# A nanobody against a Burkholderia BON domain-containing protein

The target was a BON domain-containing protein from *Burkholderia*.

Target sequence: MAGRDATLTAKVKTALTGTAGLSSGDIHVRTRHGNVTLTGSVPDDRQRAIAIDVVKQIDGVRGVHDQLTIASQ

Starting nanobody, numbered sequentially along the chain: QVQLVESGGGLVQAGGSLRLSCAASGIIFRLYFMAWYRQDPGKQRALVARILLADITKYDDSVKGRFTISRDNAKNTVHLQMNSLKPEDTAVYYCNAREIGTGEEYWGQGTQVTVSS

All structures and outcomes here came from computational prediction, and none was measured in an experiment.

## Beside the target's Gln57 and Arg46

The first variant, F33L/T57I, raised predicted affinity over the starting design. In the binder's CDR1, Phe33 had rested against the target's Val54 and Gln57, whereas the smaller Leu33 only grazed Gln57. In CDR2, Ile57 gave up the faint contact of Thr57 with the target's Asp59.

Elsewhere, the binder's Arg50 gained a hydrogen bond to the target's Gln57 backbone, its Ile56 traded the target's Lys11 for Gln57, and its Ile100 reached the target's Asp53. The benefit may have come from this resettling, though neither mutation could be credited alone. Both were carried forward.

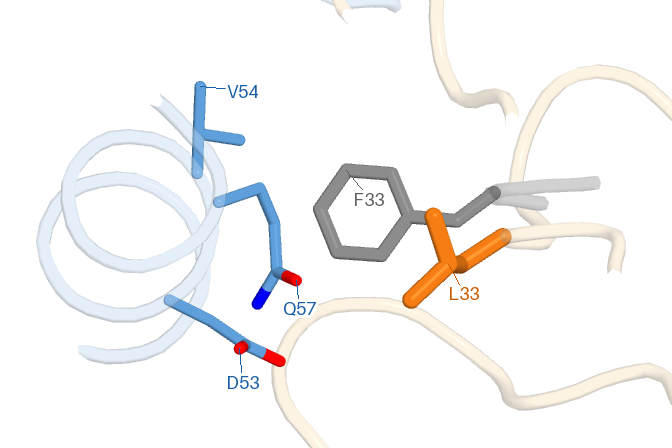
F33L near the target's Asp53, Val54 and Gln57, with the old side chain in gray, the new one in orange and target residues in blue. Throughout, dashed lines are the polar contacts of just the one model drawn; some don't hold up in repeat predictions, and the text doesn't count them.

E99L, in CDR3, was predicted to stabilize the complex further. Glu99 had brushed the target's Arg46 and Asp53, and Leu99 brushed only Arg46. No new contact explained the gain, although removing a negative charge near Asp53 may have eased repulsion. F33L/T57I/E99L became the best design so far.

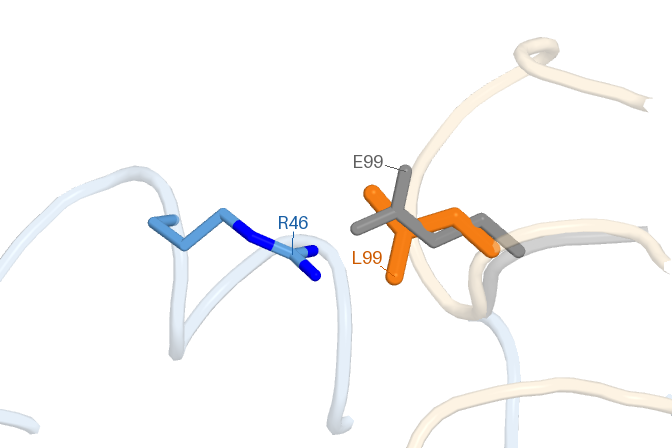
E99L beside the target's Arg46.

## CDR2 and CDR3 along the target's helices

L53M left predicted affinity about level and was not kept. In CDR2, Leu53 had lain against the target's Ala15 and Gly18, while methionine lay against Ala15 and Thr19. One nonpolar side chain apparently served as well as the other at this helix end.

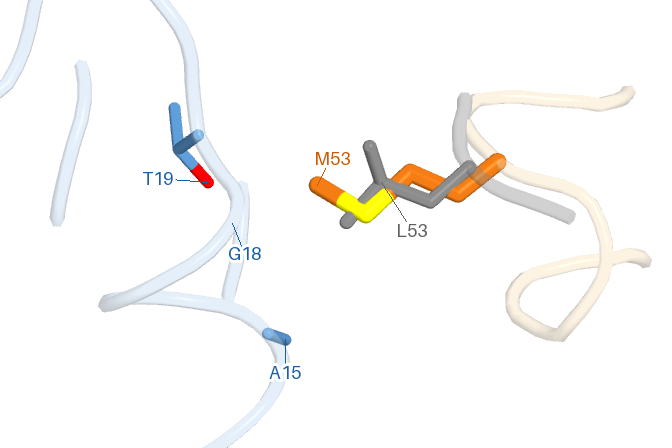
L53M with the target's Ala15, Gly18 and Thr19.

With R50F/L53T, predicted affinity fell sharply. Arg50 had made hydrogen bonds to both the backbone and side chain of the target's Gln57. Phenylalanine kept the packing there but could supply neither bond. The shorter, more polar Thr53 lost the target's Ala15 and scarcely reached Gly18. The binder's Leu52 and Ile56 also parted from the target's Val54 and Ile58, respectively. Either mutation, or both, could have been responsible.

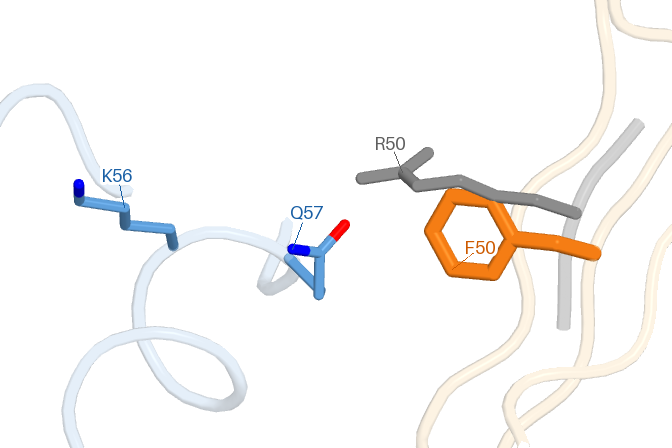
R50F beside the target's Lys56 and Gln57.

G101D made the nanobody far less likely to bind, by the model. Gly101 in CDR3 had formed a backbone hydrogen bond to the target's Asp53, and the variant could not be placed reliably. Aspartate probably brought both crowding and like charge to a spot where the backbone approached a carboxylate closely.

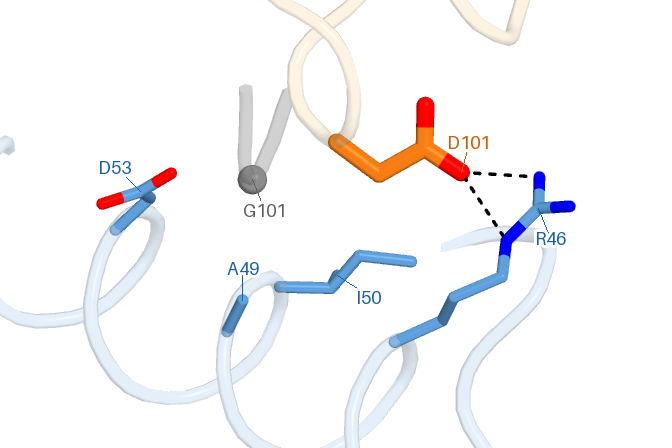
G101D with the target's Arg46, Ala49, Ile50 and Asp53.

The predicted effect of L52Y/A54I/I56V, all in CDR2, was strongly negative. Tyr52 still met the target's Val54, and binder position 54 had no lasting contact before or after. Val56 held the target's Gln57 and Ile58 but lost Ala15. The binder's Lys58 gained a hydrogen bond to the target's Lys56 backbone, while Arg30 and Leu31 in CDR1 both left the target's Ala20. This suggested a shift of the binder that could not be assigned to any one mutation.

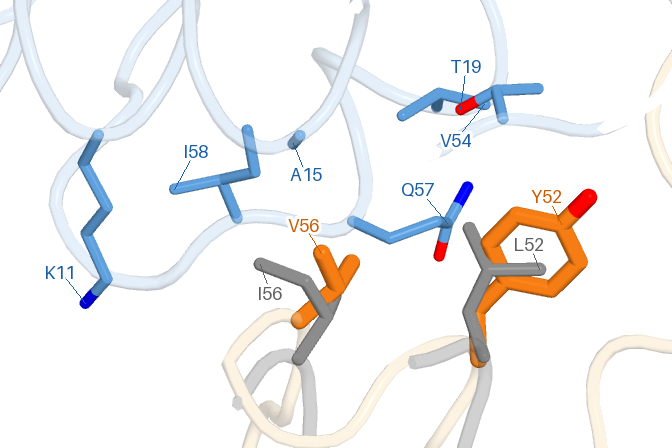
I56V and L52Y among the target's Ala15, Thr19, Val54, Gln57 and Ile58.

I100N was predicted to destabilize the complex severely. Ile100 in CDR3 had packed against the target's Ile50 and Asp53, with a hydrogen bond from its backbone to the target's Arg46. With asparagine, no dependable binding arrangement emerged. A polar amide was presumably a poor cover for the nonpolar Ile50.

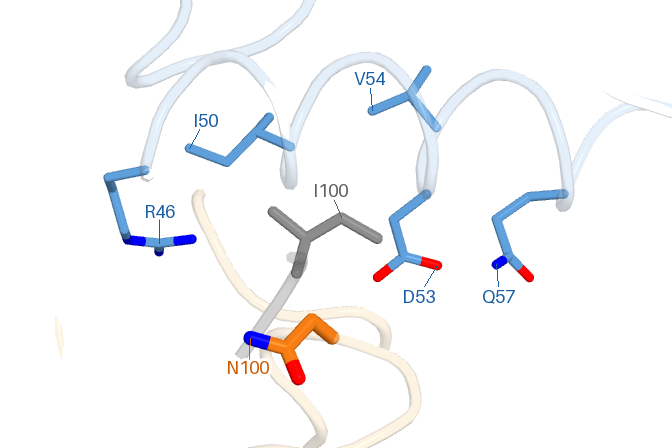
I100N laid onto the earlier design's pose, near the target's Arg46, Ile50 and Asp53.

L52Y/I57N had essentially no predicted effect and was set aside. Tyr52 retained the leucine's contact with the target's Val54 and extended to Thr19. Asn57 lightly touched the target's Gln57 as well as Asp59, which isoleucine had also skimmed. Tyrosine could therefore be accommodated at position 52, at least in this pairing.

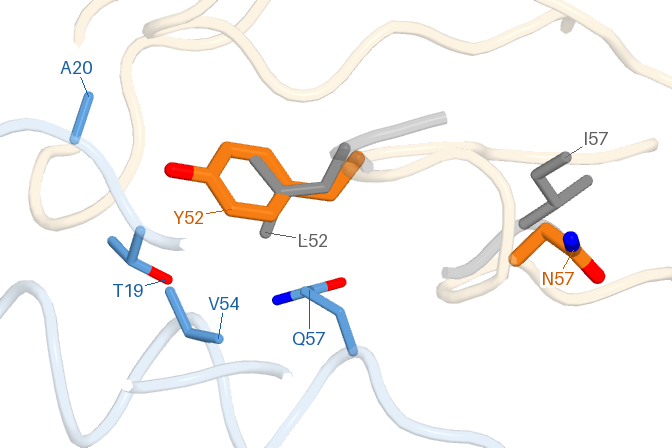
L52Y/I57N with the target's Thr19, Ala20, Val54 and Gln57.

## CDR1 at the target's Ala20 and Gln57

R30E left the nanobody about as likely to bind, by the model, and was not retained. Arginine and glutamate both leaned on Ala20 in a target loop. Tolerance of a charge reversal suggested that this contact depended little on the charged tip.

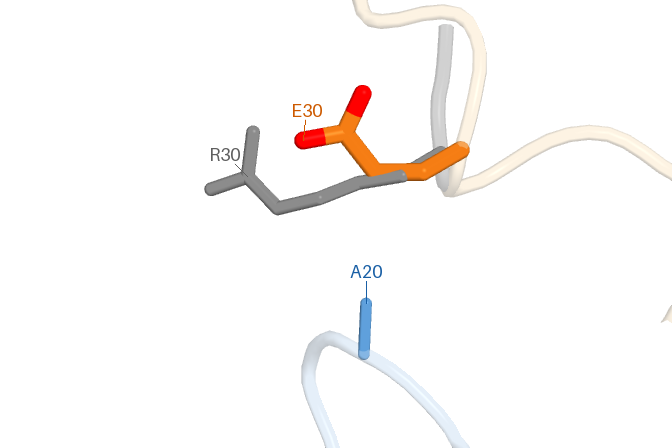
R30E next to the target's Ala20.

L33Y caused a large fall in predicted affinity. In the best design so far, Leu33 sat against the target's Gln57. Tyrosine kept that contact, pressed on the target's Asp53 and formed a hydrogen bond to its backbone. However, the binder's Ile100 lost Asp53, and its Ile56 lost the target's Ile58. The larger ring seemed to win its own contacts at the expense of more valuable packing nearby.

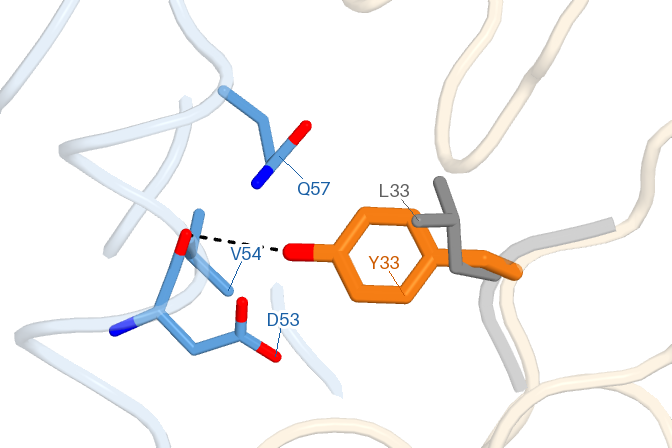
L33Y with the target's Asp53, Val54 and Gln57.

For L33N, the predicted effect was also strongly negative. The leucine's packing on the target's Gln57 gave way to a complex too uncertain to interpret. Because asparagine is close to leucine in size, polarity was the likelier cause.

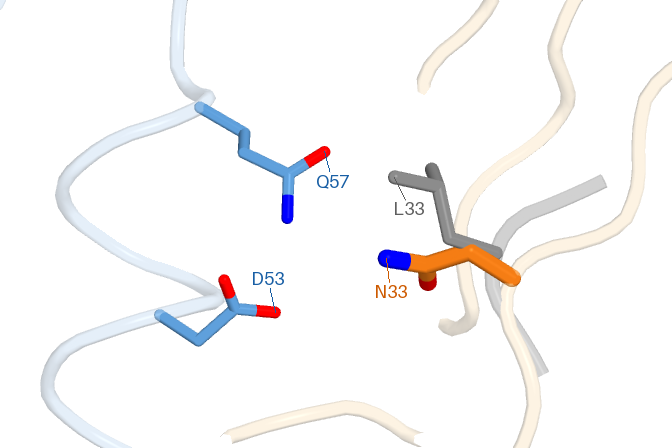
L33N near the target's Asp53 and Gln57.

## Around the target's Ala15, Asp53 and Val54

L53F was predicted to be about neutral, so leucine stayed. The ring exchanged the target's Ala15 and Gly18 for Thr19, and the backbone of the binder's Asp55 gained a hydrogen bond to the target's Lys11. As with methionine, gains and losses appeared to balance.

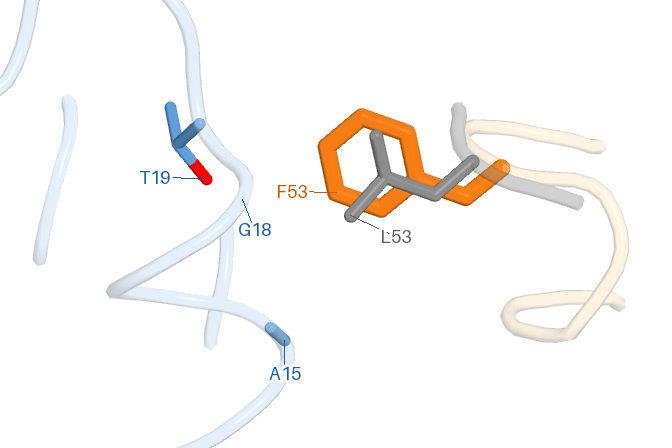
L53F beside the target's Ala15, Gly18 and Thr19.

L52E made binding much less likely, by the model. Leu52 had covered the target's Val54, and the glutamate variant found no convincing placement. Burying a carboxylate against valine would strip away its water without supplying a polar partner. That could explain why this position accepted tyrosine but not glutamate.

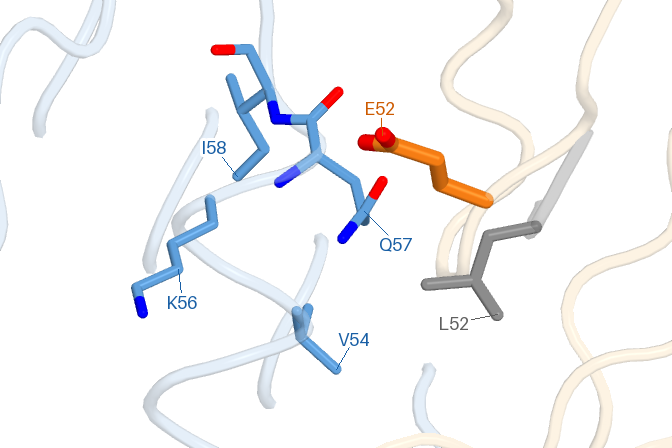
L52E laid onto the earlier design's pose, with the target's Val54, Lys56, Gln57 and Ile58.

Predicted affinity hardly moved with L31D/I56V, and the pair was not adopted. Asp31 lost the leucine's contact with the target's Ala20, while Val56 kept the target's Gln57 and Ile58 but not Ala15. Both lost contacts seemed dispensable. Since L52Y and I56V had now each appeared in a neutral variant, suspicion for the fall with L52Y/A54I/I56V moved to A54I or to the combination itself.

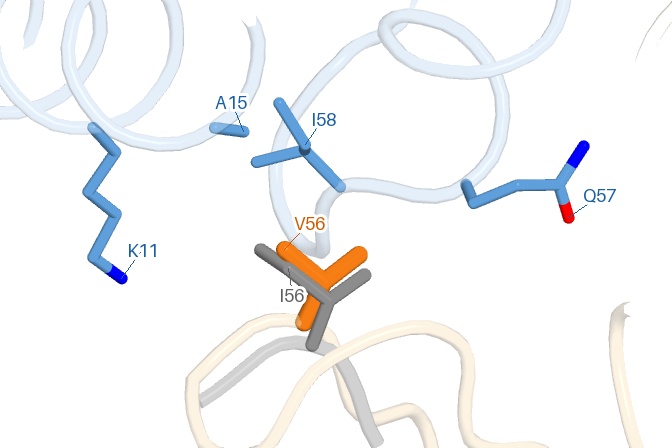
I56V with the target's Lys11, Ala15, Gln57 and Ile58.

G101R was predicted to destabilize the complex greatly. Arginine might have paired with the target's Asp53, the partner of the Gly101 backbone, yet no trustworthy arrangement resulted. With both charges disfavored, this position probably depended on glycine's small size or backbone flexibility.

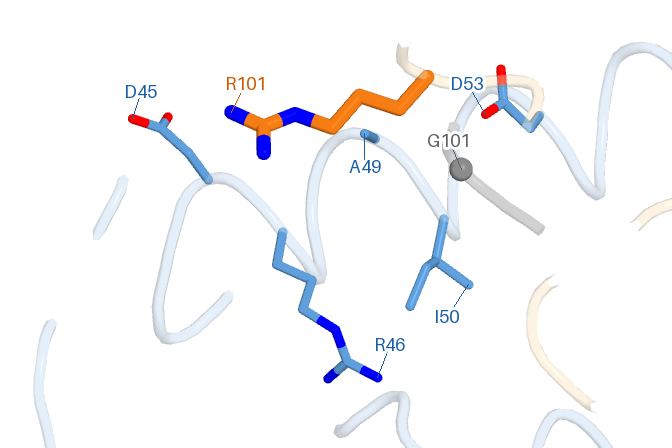
G101R among the target's Asp45, Arg46, Ala49, Ile50 and Asp53.

## CDR2 along the target's Lys56 to Asp59

With R50T/I56V/I57N, predicted affinity rose, and all three mutations were kept. Thr50 gave up the arginine's hydrogen bonds and only skimmed the target's Gln57. Val56 preserved the packing on the target's Ala15, Gln57 and Ile58, and Asn57 added a light touch on Gln57 to that on Asp59. Meanwhile, the binder's unchanged Lys58 formed a hydrogen bond to the target's Lys56 backbone and settled against Gln57 and Asp59.

Shorter neighbors may have let Lys58 approach, though no mutation was isolated. Its hydrogen bond alone was no guarantee, having also appeared with L52Y/A54I/I56V. The bonds from Arg50 were expendable here, so the fall with R50F/L53T may have owed more to the bulky ring or to Thr53.

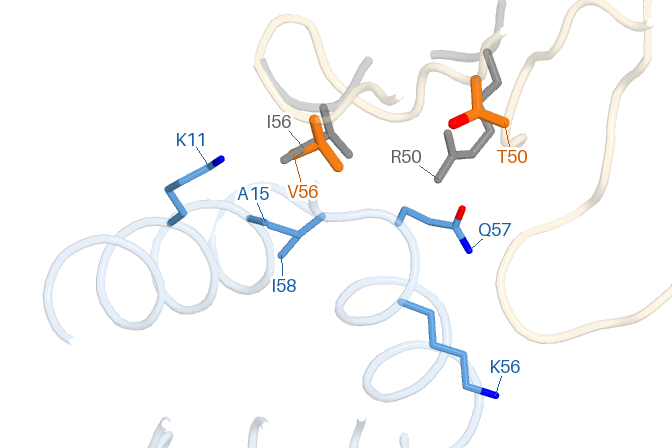
I56V and R50T with the target's Lys11, Ala15, Lys56, Gln57 and Ile58.

## The interface as a whole

The best design overall was F33L/R50T/I56V/T57N/E99L. Its predicted affinity was far above that of the starting nanobody, and its interface was modelled with confidence.

Final sequence: QVQLVESGGGLVQAGGSLRLSCAASGIIFRLYLMAWYRQDPGKQRALVATILLADVNKYDDSVKGRFTISRDNAKNTVHLQMNSLKPEDTAVYYCNARLIGTGEEYWGQGTQVTVSS

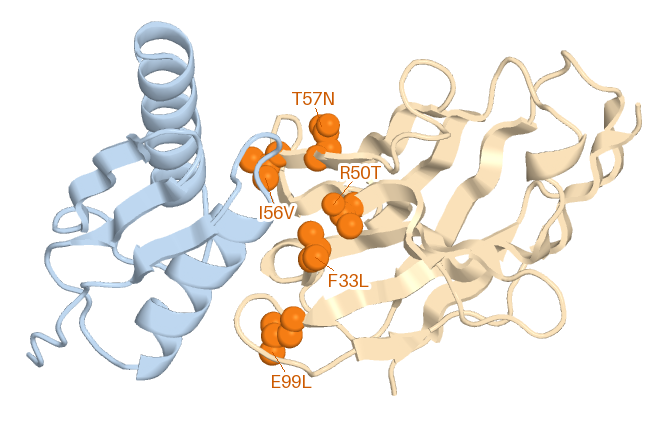
The final complex, with the target in pale blue, the binder in pale orange and the side chains that differ from the start as orange spheres.

The predictions favored nonpolar cover along the target helix bearing Ile50, Val54 and Gln57, supplied by the binder's Ile100, Leu52, Leu33 and Val56. Polar anchors accompanied this packing. The target's Asp53 received a salt bridge from the binder's Arg98, which was never varied, and a backbone hydrogen bond from Gly101, while the binder's Lys58 held the end of the helix.

The predictions also preferred leucine to glutamate at binder position 99, and favored Thr50, Val56 and Asn57 as a set. Binder position 53 accepted several sizeable nonpolar side chains, and positions 30 and 31 tolerated acidic ones. The changes to avoid, by the model, were a charged side chain in place of Gly101, asparagine at 33 or 100, glutamate at 52 and tyrosine at 33, along with the combinations R50F/L53T and L52Y/A54I/I56V.